Side-chain edits to a minibinder against a Demequina DUF3558 protein

The target was the DUF3558 domain-containing protein from Demequina.

Target sequence: MTPRQLLTSAAATASGVALLSGCTPLGSSGDPSASATPTALSTASPVAHAPAGTVDPCALVKRGNVSNAVGANLAQGVFNSALSTDGRNICDWRPENEDKTEPRVQVEINWAFPDASSHRALAEEVFGKTLDVSREVEGATDLYMTPSRHTLGMSVGDYFVKVSMIDPDASRSEGADAIIDIGRRVAANLSS

Starting binder sequence: GGVSARAEALSPTEAAVRVYDANGKLIASWLIPVELGVRFRQEIQIITEDDGKLELRIFRATVESLTADDDGKVTVTVTAEEIDDDD

Backbone model:
Amino acid sequence: MTPRQLLTSAAATASGVALLSGCTPLGSSGDPSASATPTALSTASPVAHAPAGTVDPCALVKRGNVSNAVGANLAQGVFNSALSTDGRNICDWRPENEDKTEPRVQVEINWAFPDASSHRALAEEVFGKTLDVSREVEGATDLYMTPSRHTLGMSVGDYFVKVSMIDPDASRSEGADAIIDIGRRVAANLSS
Amino acid sequence: GGVSARAEALSPTEAAVRVYDANGKLIASWLIPVELGVRFRQEIQIITEDDGKLELRIFRATVESLTADDDGKVTVTVTAEEIDDDD
């Protein structure tokens, strides 16, 4: 799977910013500071990294551990800037050779809505009664798994964590164990 | 194209979005932050399940309005469309 969203990175070299040779050129910034900040917003163009100061789910679990958990060779985790927001970060691990018969893994870290019970209620409306897996992940609370065992949800401290495995091969029976293994690693690294 | 969405305000800053297919089946739901008077758009990638088959689908949900009436009741209007993952 290749990214198709055209993210325009406008990396303008602003070497002339200090032309006014003053200590503080911002002293008269009034009401409409929009013209004074266009360059500041250019650094907000989506890049392949979690914003500084937020939790990066691509760093919480290594490629090798994810691949071993699902029994497939997945590529390096890629931060999903299109689906991440100011309140959540998402990392994707996709098959190394773009093989659509192999599983894909997604990990979401959400601090805008950290209570897993709210996410569980919505998941139950869509997928049916969730499975209670309450003792499978140390340091987590309100754990649930969707009935087809494709998604584990849990609260870890001030975060909601969602681990999903999208496996096109319905005969492969490793989904529940895989997402629990990944969930344990995420929870441990969030607590450290 | 063949999906519709509804939103439920849970608080002045929080709403649930639900997406239904053309047959009226609920196929996706998630939480979004909302703010009075702010139009907001969010893409979300959702696992859907039909007859035991899993698919990864992307929806764009737009909060078209968030308003409060004279009694303080908050109403959220949302639209959704499925977008193509260009792979």

All structures and effects described here came from computation, and none was measured in an experiment.

The first round tested D86E against the starting binder, which served as the reference until an edit improved on it. Binder residue D86 sat in the C-terminal tail and made no lasting contact with the target. The edit was predicted to be affinity-neutral. The binder shifted somewhat, but the glutamate found no partner either. Lengthening a free acidic side chain probably changed little that the target could sense, and D86 stayed.

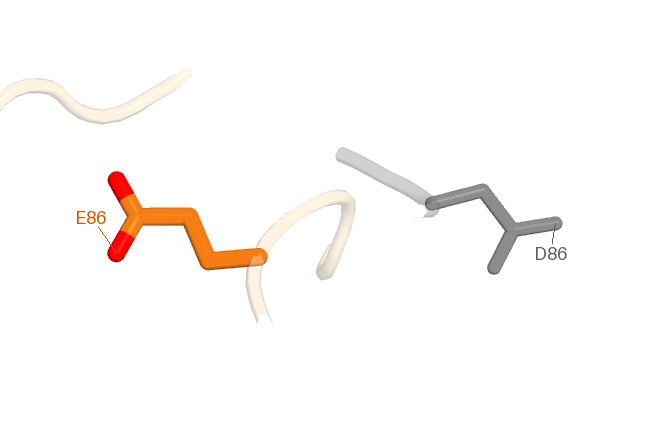
D86E, with the old binder laid onto the new pose, the old side chain gray and the new one orange; target residues, blue in close-ups, are too distant to appear here. Throughout, dashed lines are the polar contacts of just the one model drawn; the text goes by what most predictions agree on, which may be fewer bonds.

Round two, L31F, enlarged a residue on the binder's third strand that rested against target residues F113, H119 and L122. The computed outcome was no real change in binding. In a shifted pose, the phenylalanine kept those neighbors and also reached target S118. This patch seemed to accept either hydrophobic side chain without rewarding the extra bulk, so the reference kept L31.

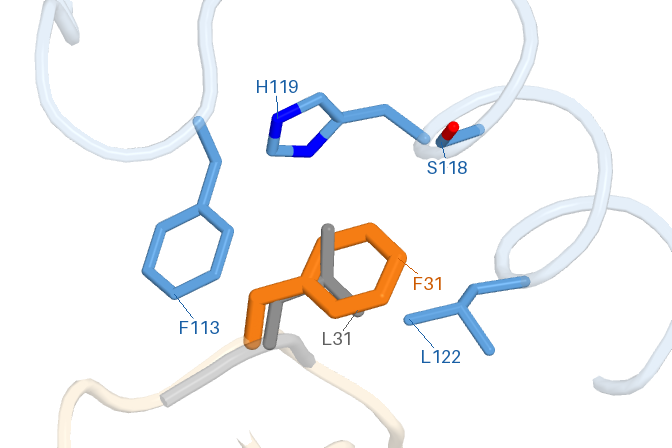
L31F beside target residues F113, S118, H119 and L122.

Round three brought E49L to the binder's fourth strand, where the glutamate lay against target F127 and hydrogen bonded to target S148. Relative to the reference, the edit was predicted to be detrimental to binding. The leucine held no stable contact, and the binder docked differently. A leucine side chain cannot accept a hydrogen bond, so losing the link to the serine was a plausible cause. E49 was retained.

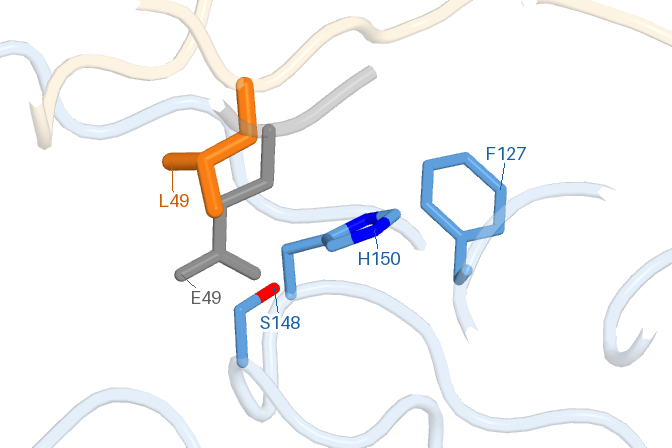
E49L with target residues F127, S148 and H150.

Round four tried I47Y on the same strand, replacing an isoleucine nestled against target H150 and I166. The prediction marked it as strongly affinity-reducing. The variant could not be placed reliably on the target, leaving its contacts unknown. A long, rigid ring with a polar tip may have been too much for a site that suited a compact aliphatic group. The edit was dropped.

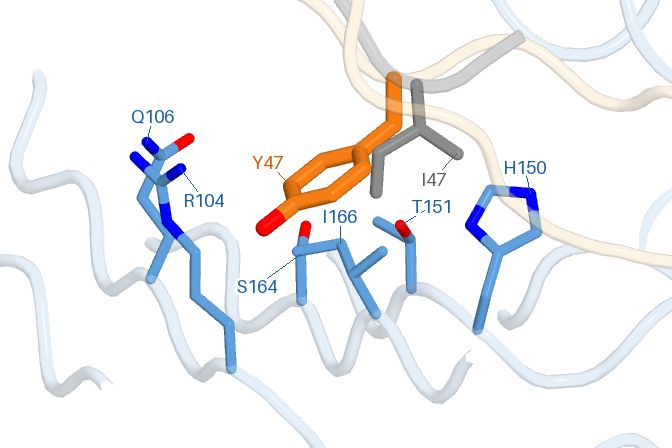
I47Y laid onto the earlier design's pose, among target residues including R104, Q106, H150 and I166.

In round five, Q45R changed another fourth-strand residue, a glutamine that touched target L83 and hydrogen bonded to target Q106. The modelled outcome was a large loss of binding. No trustworthy arrangement of the complex emerged. Target R104 lay nearby, so a longer, positively charged side chain may have met both crowding and repulsion. The reference was unchanged.

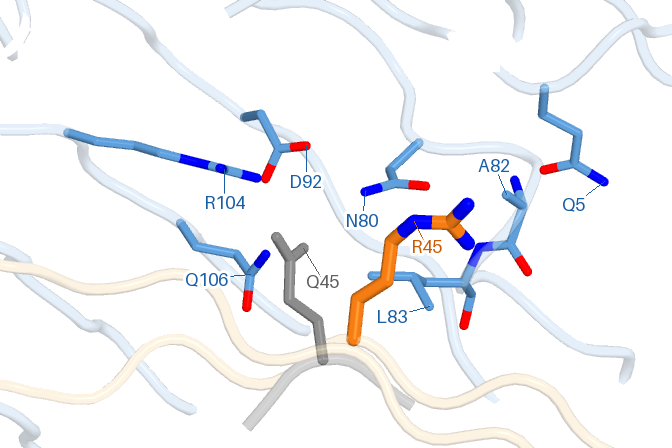
Q45R laid onto the earlier design's pose, with target residues including L83, D92, R104 and Q106.

Round six, Q45K, put lysine in place of the same glutamine, next to target L83 and Q106. This edit was predicted to be highly detrimental compared with the reference. Again the binder's position was too uncertain to read. Lysine is slimmer than arginine, so the pair of results pointed toward what the two share: positive charge, added length and no amide to accept a hydrogen bond. Q45 stayed.

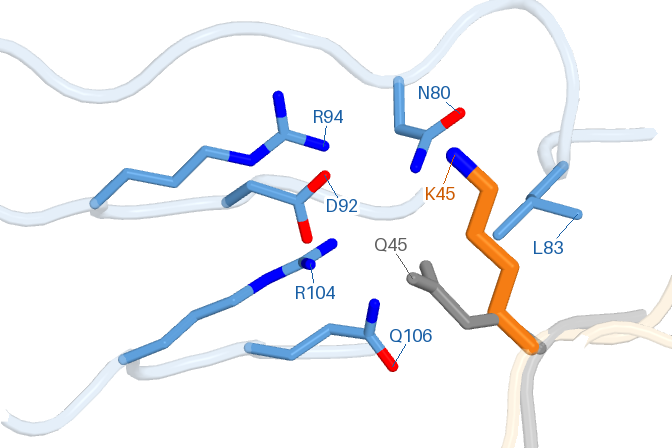
Q45K laid onto the earlier design's pose, near target residues including L83, R94, R104 and Q106.

Round seven made the edit I27M on the binder's third strand, where the isoleucine only grazed target V126. It was computed to be affinity-neutral. The pose shifted, and the methionine brushed V126 just as lightly. Trading one hydrophobic group for another at the rim of the interface probably buried little new surface, and the edit was not kept.

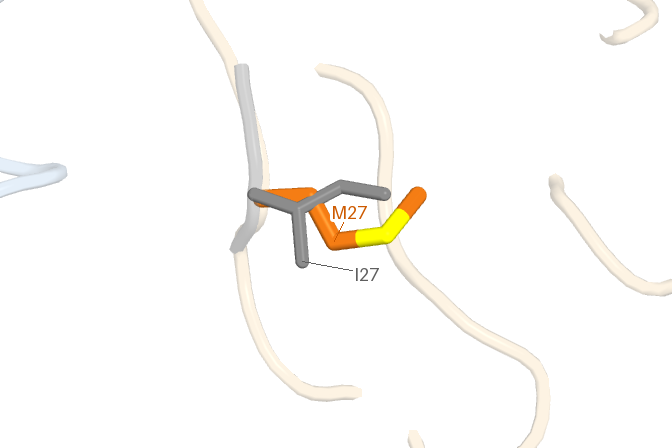
I27M, with the old binder laid onto the new pose and no target residue near enough to draw.

Round eight, W30V, shrank a third-strand tryptophan that had only glancing contact with target L122. The predicted outcome was essentially unchanged binding. The binder took up a different pose, with the valine still at the fringe of L122. Side chains alternate sides along a strand, so with binder residues 29 and 31 facing the target, residue 30 likely pointed mostly away. W30 remained.

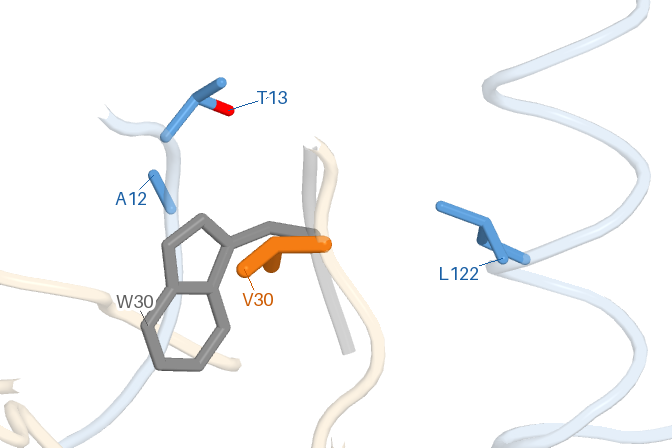
W30V, with the old binder laid onto the new pose and target residues A12, T13 and L122.

Round nine tested R18F on the binder's second strand, where the arginine formed a salt bridge with E125 on a target helix. The edit was expected to weaken binding relative to the reference. The phenylalanine hardly reached E125, and as the pose shifted, binder S29 lost its hydrogen bond to the backbone of target L122 and binder L31 parted from target H119. The salt bridge therefore seemed to help seat this side of the sheet against the helix. R18 was kept.

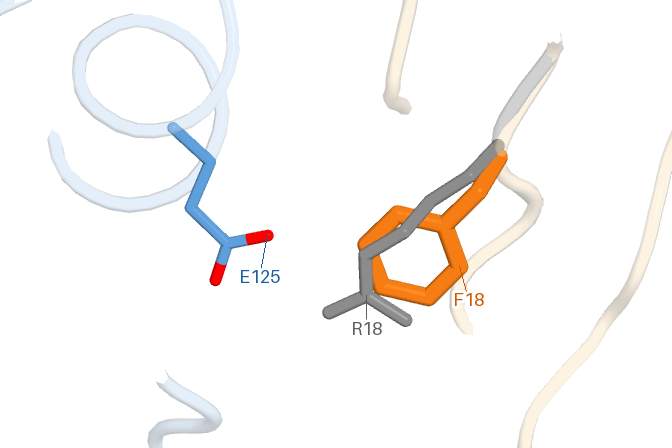
R18F and target E125, with the old binder laid onto the new pose.

In round ten, Q42G removed a fourth-strand side chain that leaned on T85 in a target loop. The computed outcome was a loss of binding. The glycine made no persistent contact, and the binder settled differently. Besides giving up the contact, glycine favors strands poorly and may have loosened a stretch that carried much of the interface. The edit was set aside.

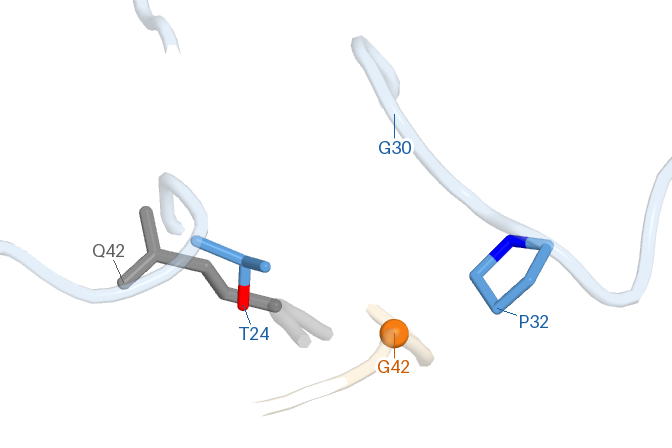
Q42G, with the old binder laid onto the new pose and target residues T24, G30 and P32.

Round eleven, S29A, took the hydroxyl off a third-strand serine that sat against target L122 and hydrogen bonded to its backbone. The edit was predicted to be affinity-enhancing, and the variant became the reference. In a shifted pose, the alanine kept the contact with L122 without the hydrogen bond. Burying a hydroxyl means stripping away its water, and that bond may not have repaid the cost on such a hydrophobic stretch of helix.

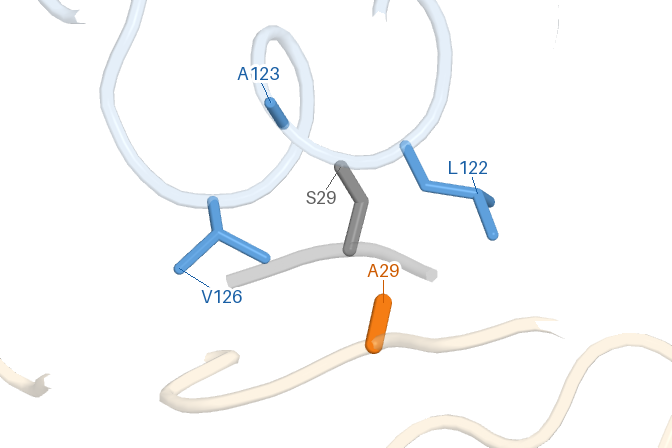
S29A facing target residues L122, A123 and V126.

Round twelve added V76W to the reference, which now carried A29. The valine lay on the binder's sixth strand and had no regular partner on the target. The modelled outcome was no appreciable change in binding. The pose moved somewhat, but even tryptophan did not engage the target, suggesting that this position lay outside the binding face. V76 stayed.

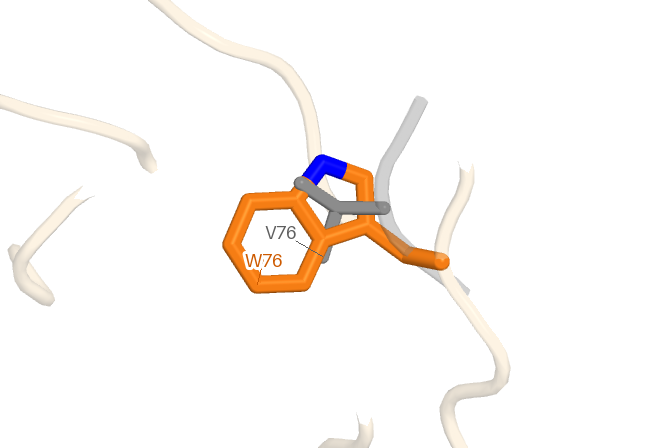
V76W, with the old binder laid onto the new pose and no target residue within drawing range.

Round thirteen tried L56D on the binder's fifth strand, where the leucine in the current reference touched target I166. The edit was predicted to be neutral for binding. The binder adopted a different pose, in which the aspartate formed a salt bridge with target R104 in place of the I166 contact. The new charge pair may have roughly offset the lost hydrophobic packing, and L56 was retained.

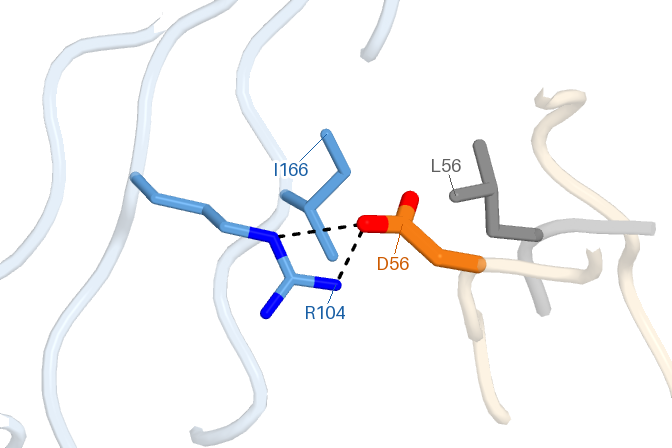
L56D with target residues R104 and I166.

Round fourteen, E43R, reversed a charge on the binder's fourth strand, at a residue joined to target R88 by a backbone hydrogen bond. It was computed to be affinity-enhancing and was carried forward alongside S29A. The backbone bond survived, the arginine lay against target A82, and in the shifted pose binder L56 regained a contact with target R104 seen in the starting design. No salt bridge to the arginine appeared, so the benefit may have come from added packing and better seating.

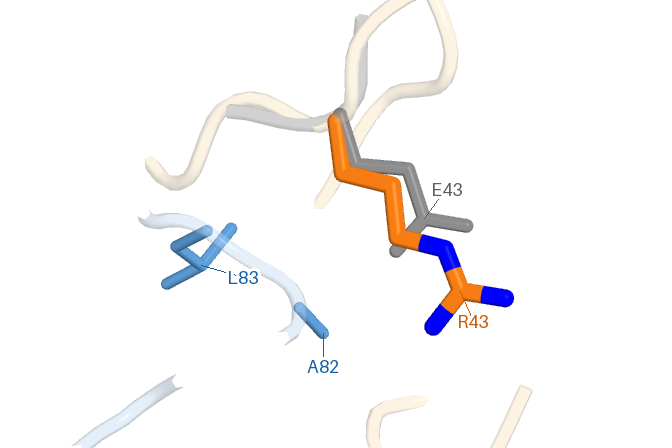
E43R, with the old binder laid onto the new pose and target residues A82 and L83.

Round fifteen made the edit V78M on the binder's sixth strand, where the valine just skimmed target A11. The predicted outcome was a large loss of binding. The methionine had no sustained contact with the target, and the binder docked differently. So faint a lost contact did not explain the size of the effect, though the longer side chain might have disturbed the binder's own fold. The reference kept V78.

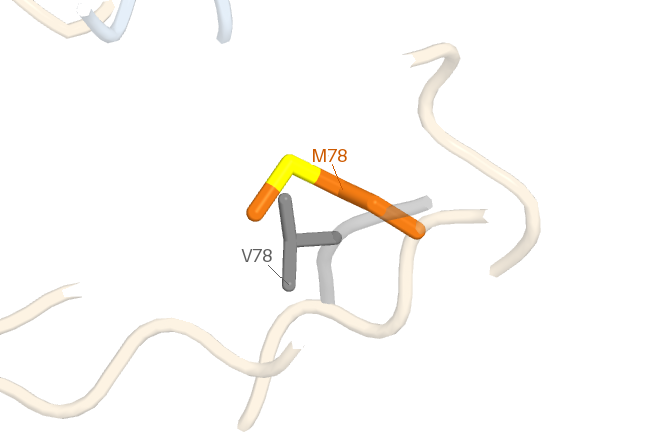
V78M, with the old binder laid onto the new pose and no target residue close enough to show.

Round sixteen, I58T, placed a smaller, more polar residue on the binder's fifth strand, at a position with no consistent target contact. Relative to the reference, the edit was predicted to be beneficial for binding, and it was kept. The pose shifted, yet the threonine did not engage the target either. Its own contacts offered no explanation, so the effect was presumably indirect.

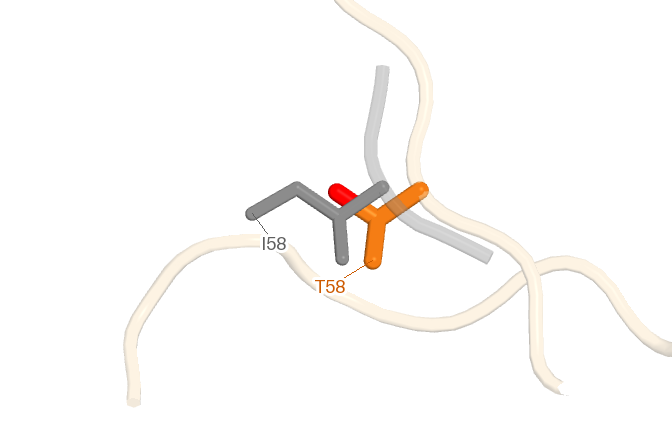
I58T, with no target residue near enough to be drawn.

The best design overall combined S29A, E43R and I58T. It was predicted to bind far better than the start, and its interface was modelled with confidence.

Final binder sequence: GGVSARAEALSPTEAAVRVYDANGKLIAAWLIPVELGVRFRQRIQIITEDDGKLELRTFRATVESLTADDDGKVTVTVTAEEIDDDD

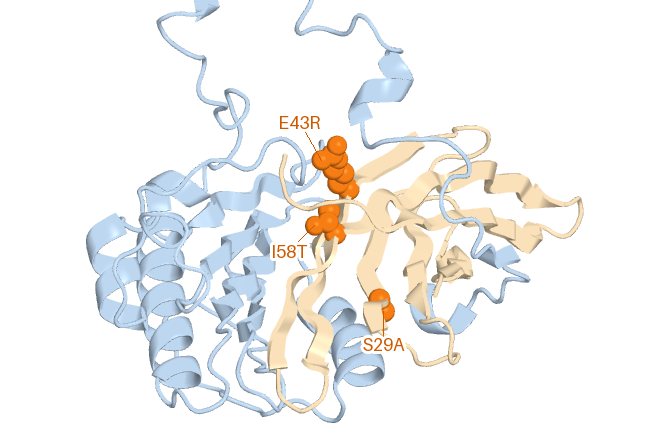
The whole final complex, with the target pale blue, the binder pale orange and the side chains that differ from the start as orange spheres.

The predictions favored a binder whose sheet covered two neighboring parts of the target. One was the helical stretch from S118 to F127, together with F113. Here binder A16, A29 and L31 gathered around target L122, binder E14, L31 and P33 met target F113, and binder L26 lay against target E125 and V126. This surface appeared to want mostly nonpolar partners, with alanine preferred over serine at position 29 and either leucine or phenylalanine at 31, plus the positive charge of binder R18 to pair with target E125.

The other part was met by the binder's fourth and fifth strands. The predictions favored glutamine over glycine at 42, arginine over glutamate at 43, a compact hydrophobic residue at 47 against target H150 and I166, and a hydrogen-bonding glutamate at 49 for target S148. They also favored a neutral amide at 45, which bonded to both target R104 and Q106 in the final model. Binder L54 covered target H150, while position 56 accepted either leucine or aspartate. Binder D85 formed salt bridges with target R94 and R104 in the final model, though no round tested their worth.

The changes to avoid, by these predictions, were above all a positive charge at binder position 45, a bulky ring at 47 and methionine at 78, followed by stripping the polar side chains from 18, 42 or 49. Edits at the peripheral positions 27, 30, 76 and 86 made little predicted difference, but positions 58 and 78 showed that a residue could matter while making little or no contact with the target.